Binder swaps against a Hymenobacter carrier domain-containing protein

The target is a carrier domain-containing protein from Hymenobacter.

Target sequence: MKTDELQEQVFALVRKQVWHLRQPVLTPATHLTHDLGLDSVERVQLGIRLEYGLRIEIRDTEIGQWDTLADVLACVGRYLPAAAWPATLPLSHRQSA

Starting binder sequence: DDEKERLERRREIVKRRQKERFEAMKLLMERFMRRRERRRRRRGREEEEEEEEEEVRRFRRKLRLIADQMDEEYNEEFQSLYKMFEEMIRGR

The two are predicted to dock like this:
């Protein structure tokens, strides 16, 4: 996956997380707390959303260390070579309430 | 008129964000328990029990820090959820 495609996918998932903001400006410099207003719980929720959307498994300690969207991109980029899983892994079987 | 609608909309946003925050705590606990169980299935040594206890201790601290950031109206619901989590840890 190319860098531009990764950023587009990640930012689309971030927009779902911050549904309450009207047209947020998302760049690598955007701060999760200061610009997007995410608290520690919502940051974890974003991490889970990224895991399902990108089919990766992110360590909890890394999610807690994110400050900017650049941090998020660098983090998920480290997992994506291992996440070249086939698209046959259904999310619905994993997300039972 | 317009100001009243704006205030009601802001109240609904705040209310929904708090509900989503509480639901995220449930997902976080379920995720932790599932990963812990998966590691136990791959167990081969007793020395991993010390690492598991350290992981639970770190997770408890994380939950307390997050709970401190939730609105007071969710305190009772969170305490019930946390108590259920502790029972699952102790009872296996």
């Amino acid at each position: 996956m190319k860098t531009d495609e990764l950023q587009e996918q990640v930012f689309a998932l971030v927009r779902k997380q911050v549904w309450h903001l009207r047209q947020p400006v998302l760049t690598p410099a955007t701060h999760l707390t200061h610009d997007l207003g995410l608290d520690s719980v919502e940051r974890v929720q974003l991490g889970i959303r990224l895991e399902y959307g990108l089919r990766i498994e992110i360590r909890d300690t890394e999610i807690g260390q994110w400050d900017t969207l650049a941090d998020v991109l660098a983090c998920v980029g480290r997992y994506l070579p291992a996440a070249a899983w086939p698209a046959t892994l259904p999310l619905s079987h994993r997300q039972s309430a | 008129d317009d100001e009243k609608e704006r205030l009601e909309r802001r109240r609904e946003i705040v209310k929904r964000r708090q509900k989503e925050r509480f639901e995220a705590m449930k997902l976080l606990m379920e995720r932790f328990m599932r990963r812990r169980e998966r590691r136990r299935r791959r167990r081969g040594r007793e020395e991993e029990e010390e690492e598991e206890e350290e992981e639970v201790r770190r997770f408890r601290r994380k939950l307390r820090l997050i709970a401190d950031q939730m609105d007071e109206e969710y305190n009772e619901e969170f305490q019930s959820l946390y108590k259920m989590f502790e029972e699952m840890i102790r009872g296996r």

Every structure and outcome here is computed, and none has been confirmed by experiment.

Q: True or false: Arg35Phe would boost the binder's predicted affinity for the target.

A: False; predicted affinity falls sharply. In the starting design, Arg35 on the binder's first helix forms salt bridges with the target's Glu51, Glu57 and Asp60 and hydrogen-bonds to the backbone of its Ile58. Phenylalanine offers this acidic patch neither charge nor a side-chain hydrogen bond donor, which probably explains why the mutant cannot be placed reliably.

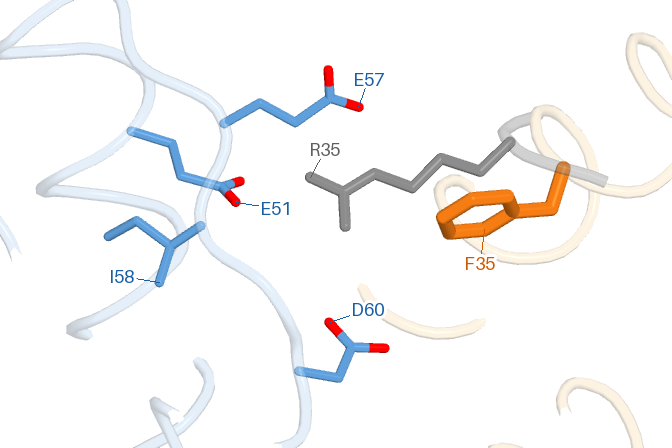
Arg35Phe laid onto the earlier design's pose, with the old side chain gray, the new one orange and target Glu51, Glu57, Ile58 and Asp60 blue. Here and below, any dashes link polar atoms that lie close in one sampled model; only those that persist from model to model count as bonds in the text.

Q: Does modelled binding survive Arg31Lys intact?

A: No, it weakens. Binder Arg31, a helical turn from Arg35, lies against the target's Ile48 and Glu51, pairs with Glu51 and Asp60, and hydrogen-bonds to the Ile58 backbone. With lysine, the binding position becomes uncertain. The charge is kept, so the site seems also to need arginine's reach and its broad, hydrogen-bonding guanidinium tip.

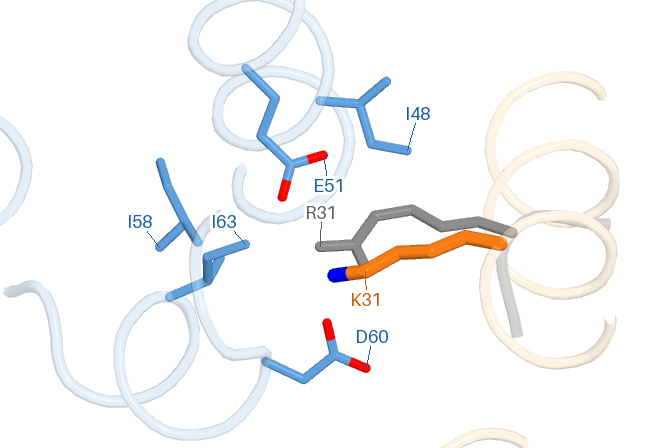
Arg31Lys laid onto the earlier design's pose, near target Ile48, Glu51, Ile58, Asp60 and Ile63.

Q: In which direction does Arg17Ile push predicted binding?

A: Steeply downward. Earlier in the same helix, binder Arg17 rests against the target's His20, hydrogen-bonds to the Gly37 backbone and forms a salt bridge with Glu42. The mutant has no dependable docking position, plausibly because short, branched isoleucine cannot answer Glu42's negative charge.

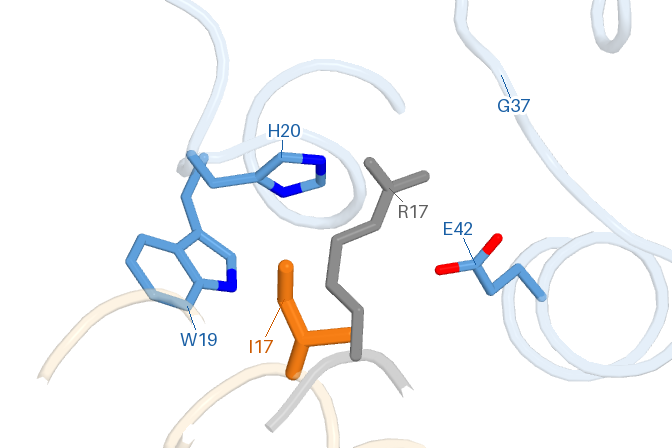
Arg17Ile with target Trp19, His20, Gly37 and Glu42.

Q: Is Ala24Leu expected to increase the binder's affinity?

A: Yes, an increase is expected. Binder Ala24 touches only the target's Gln45, while leucine keeps that contact and also reaches Ile48. Covering more hydrophobic surface on this target helix likely outweighs the packing lost between binder Glu20 and target Trp19. The mutant becomes the working design.

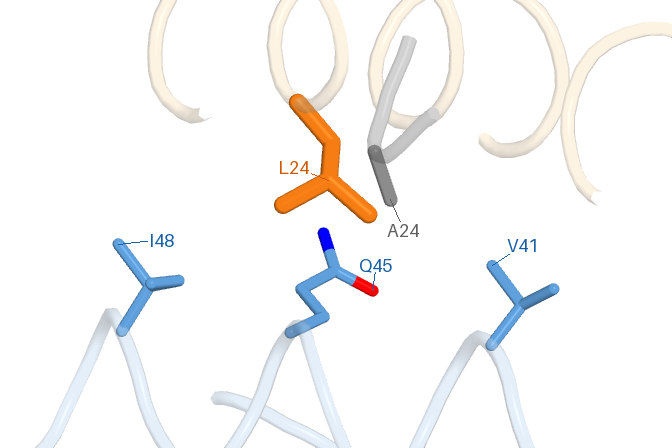
Ala24Leu with target Val41, Gln45 and Ile48.

Q: True or false: Arg31Tyr would raise predicted affinity.

A: False; the prediction is far weaker, with no trustworthy arrangement of the complex. In the working design, binder Arg31 still contacts the target's Ile48, Glu51, Asp60 and Ile58 backbone. Tyrosine can donate a hydrogen bond, but its neutral, rigid ring appears to be a poor partner for the carboxylates.

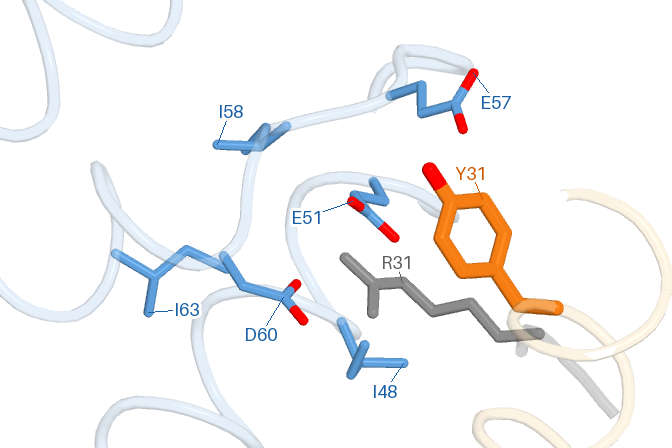
Arg31Tyr laid onto the earlier design's pose, near target Ile48, Glu51, Glu57, Ile58, Asp60 and Ile63.

Q: Does computed binding come through Arg16Leu + Arg31Lys intact?

A: No, it weakens greatly, and the binder's placement is unclear. Binder Arg16 had been lying against the target's Trp19, and Arg31 bridging its Glu51 and Asp60. Arg31Lys already hurt the starting design, so it probably contributes here, but leucine at 16 is not tested alone and its share is unknown.

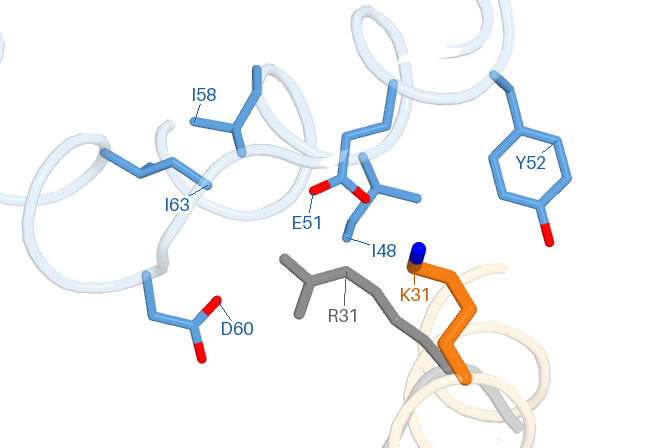
The Arg31Lys swap laid onto the earlier design's pose, near target Ile48, Glu51, Tyr52, Ile58, Asp60 and Ile63.

Q: Which way does Arg31Pro move modelled binding?

A: Far downward. Proline cannot reproduce the binder arginine's salt bridges to target Glu51 and Asp60 or its hydrogen bond to the Ile58 backbone. Lacking a backbone NH, it may also bend the helix that carries most of the interface. No reliable complex emerges.

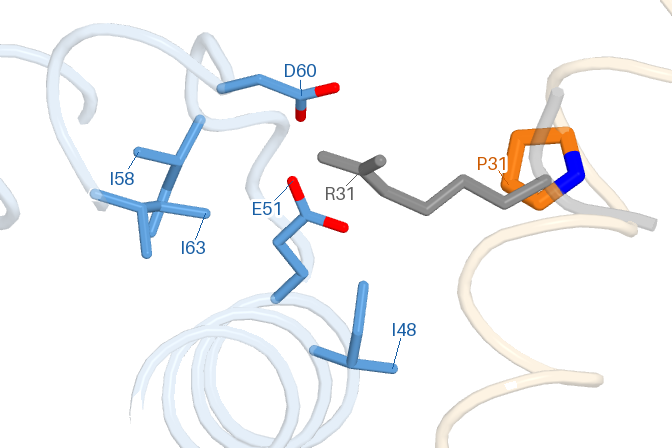
Arg31Pro laid onto the earlier design's pose, near target Ile48, Glu51, Ile58, Asp60 and Ile63.

Q: Is Arg17Lys expected to increase affinity for the target?

A: Yes, a large increase is expected. In the working design, binder Arg17 leans on the target's Trp19 and pairs with Glu42. Lysine keeps the salt bridge and leans on His20 instead. Elsewhere, binder Arg9 gains a hydrogen bond to the target's His20 backbone, and binder Arg21 loses its pairing with target Glu42.

Together with the isoleucine result, this suggests that position 17 needs a positive charge and that the slimmer lysine fits better, though the contacts only partly explain so large a gain. The swap joins Ala24Leu in the working design.

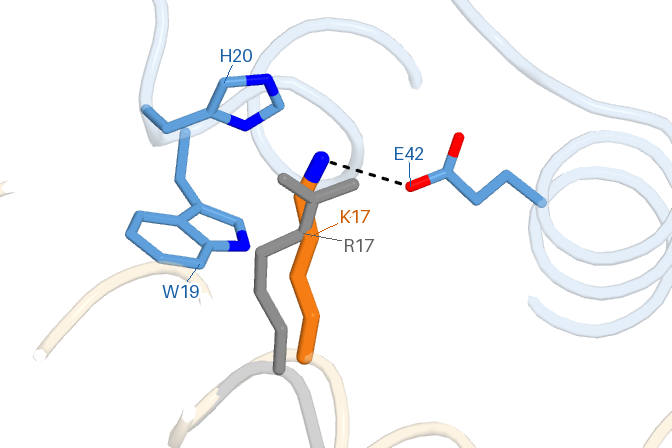
Arg17Lys with target Trp19, His20 and Glu42.

Q: True or false: Arg31Asn would strengthen predicted binding.

A: False; predicted binding drops a long way, and the docking is unresolved. Asparagine is polar but neutral, and probably too short to span the target's Ile48, Glu51, Ile58 and Asp60 as the binder's arginine does.

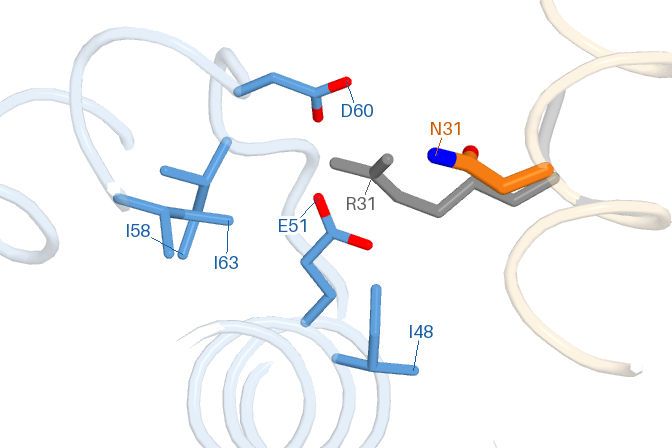
Arg31Asn laid onto the earlier design's pose, near target Ile48, Glu51, Ile58, Asp60 and Ile63.

Q: Does modelled binding stay intact with Arg16Trp?

A: No, it weakens. Tryptophan contacts the target's Trp19 as the binder's arginine did, but its neighbors lose ground: binder Ile13 parts from Trp19, and binder Lys17 from the target's His20. Binder Glu20 gains hydrogen bonds to target Gln45 and a salt bridge to target Arg49, apparently without making up the loss. The bulky ring may disturb the fit along this target loop.

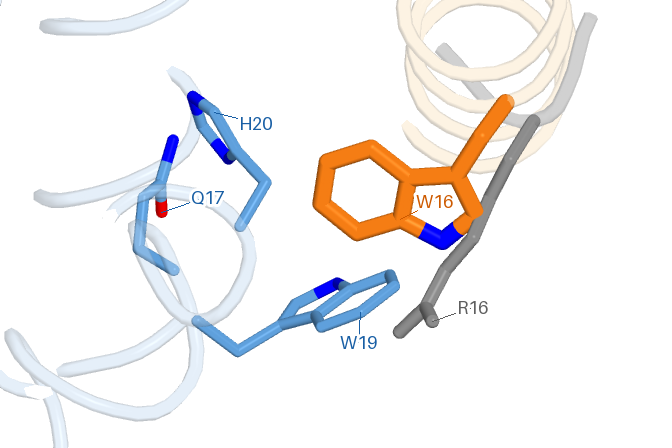
Arg16Trp with target Gln17, Trp19 and His20.

Q: In which direction does Lys62Thr push computed binding?

A: Nowhere; it stays about level. Lys62, on the binder's second helix, only grazes the target's Val44, and threonine makes no consistent contact. There seems to be little to lose here, and the working design keeps lysine.

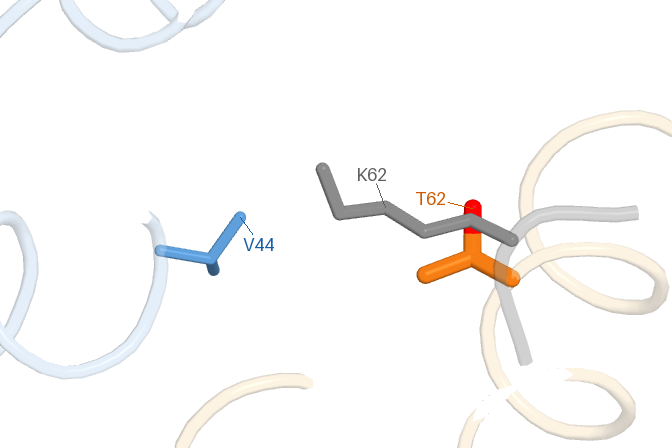
Lys62Thr with target Val44.

Q: Is Glu20Lys + Arg31Met expected to increase affinity?

A: No; a large decrease is expected, with no well-defined bound position. Binder Glu20 only brushes the target's Trp19 and Gln45, whereas binder Arg31 is tied to its Glu51, Asp60 and Ile58. Methionine is long but uncharged, making it the likelier cause given the other swaps at 31, although the two changes are not separated.

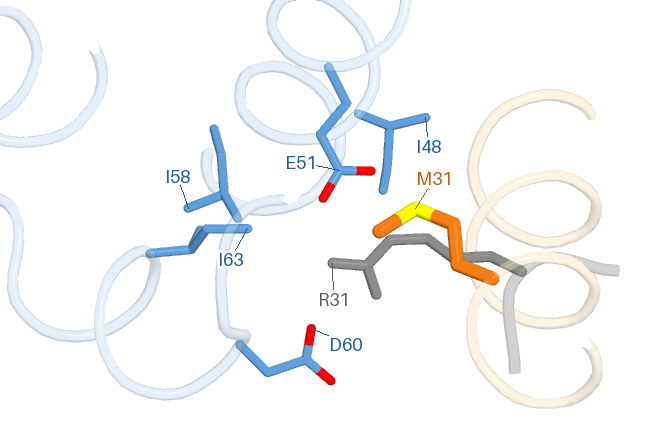
The Arg31Met swap laid onto the earlier design's pose, near target Ile48, Glu51, Ile58, Asp60 and Ile63.

Q: True or false: Val14Arg + Arg38Gln would boost predicted affinity.

A: True, predicted affinity goes up. Both sit on the binder's first helix. Position 14 has no lasting target contact before or after, while position 38 trades a salt bridge with the target's Glu57 for a hydrogen bond to it. These contacts do not explain the gain, and neither swap can be credited alone. Both enter the working design.

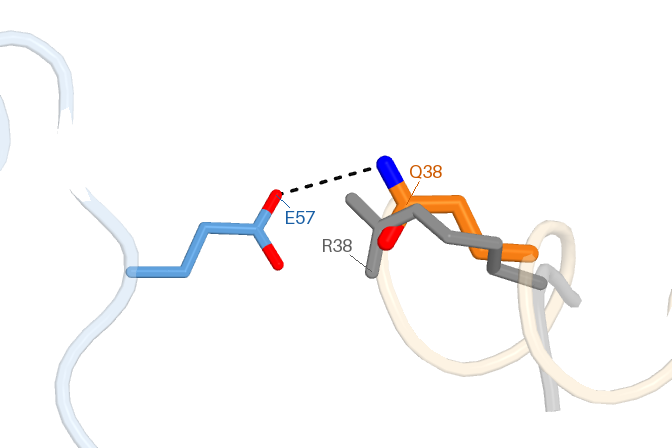
The Arg38Gln swap with target Glu57.

Q: Does predicted binding survive Leu28Glu intact?

A: No, it weakens severely, and the binder can no longer be placed with confidence. Binder Leu28 nestles against the target's Val44 and Ile48. Glutamate would put a charge on that hydrophobic surface, near the target's acidic Asp60, which is likely costly.

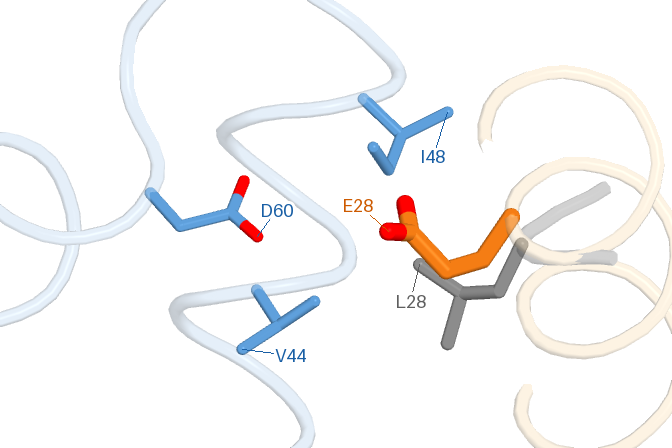
Leu28Glu laid onto the earlier design's pose, near target Val44, Ile48 and Asp60.

Q: Which way does Asp1His move modelled binding?

A: Neither way to any real extent. The binder's first residue lies in a loop and keeps no contact with the target as either aspartate or histidine, so its chemistry probably matters little. The working design is unchanged.

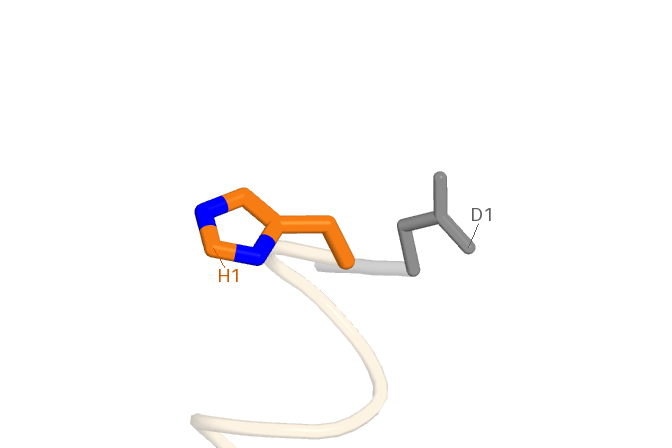
Asp1His, with no target residue close enough to be drawn.

Q: Is Arg21Met expected to increase the binder's affinity?

A: No; a large decrease is expected. Binder Arg21 pairs with the target's Asp39 and lies against Val41. Methionine keeps Val41 and adds Gln45, but the salt bridge goes and the binder shifts.

Binder Lys17 makes new contacts with target Glu42 and Gln45, and binder Glu20 with target Arg49. However, binder Leu24 leaves target Gln45, and binder Arg31 loses its packing with target Ile48 and its salt bridge to Glu51. The Asp39 pairing may therefore hold the whole helix in register.

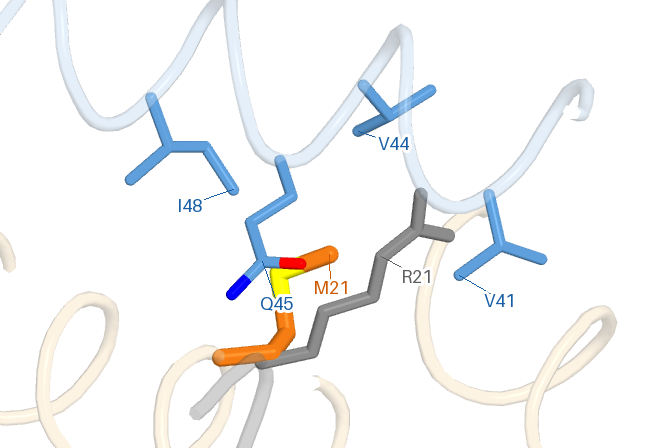
Arg21Met with the old binder laid onto the new pose, near target Val41, Val44, Gln45 and Ile48.

Q: True or false: Glu55Ala would improve predicted affinity.

A: False; predicted affinity stays about level. Position 55, on the binder's second helix, does not engage the target consistently with either side chain, so removing its charge seems to matter little. The swap is not kept.

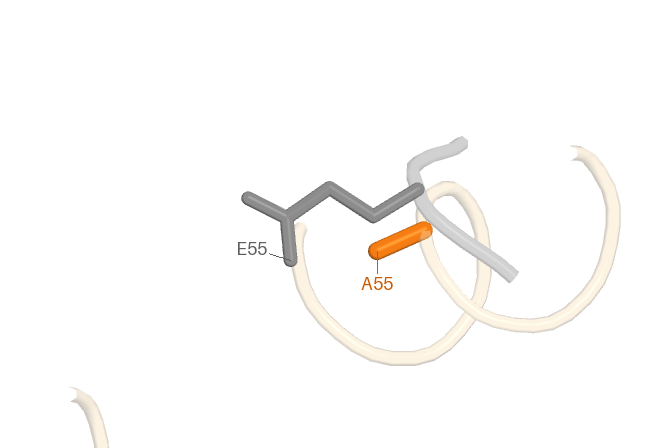
Glu55Ala, with no target residue close enough to be drawn.

The best design overall carries Val14Arg + Arg17Lys + Ala24Leu + Arg38Gln. It is predicted to bind far better than the starting design, with a confidently modelled interface.

Final binder sequence: DDEKERLERRREIRKRKQKERFELMKLLMERFMRRREQRRRRRGREEEEEEEEEEVRRFRRKLRLIADQMDEEYNEEFQSLYKMFEEMIRGR

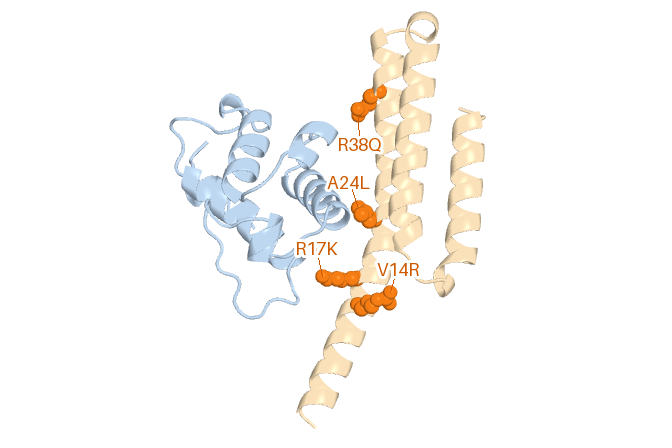
The whole final complex, with the target pale blue, the binder pale orange and side chains that differ from the start as orange spheres.

The predictions favor a binder helix with a hydrophobic middle flanked by positive charges. On one side, binder Arg31 and Arg35 meet the target's Glu51, Asp60 and Ile58 backbone, with even lysine falling short at 31, and neutral Gln38 is acceptable beside target Glu57. In the middle, binder Leu24, Leu27 and Leu28 cover the target's Val44, Gln45 and Ile48, and leucine beats alanine at 24.

On the other side, the predictions favor binder Arg21 for target Asp39, and lysine over arginine at 17 for target Glu42. Binder Arg9, Ile13, Arg16 and Glu20 line the target's Trp19 and His20 loop. From the second helix, Ile66 touches target Val41, and Lys62 reaches target Val44 and Asp60 in the final model, though threonine did about as well earlier.

The changes to avoid, by these predictions, are replacing arginine at binder position 31, removing the positive charge at 17, 21 or 35, putting an acid at 28 and placing bulky tryptophan at 16.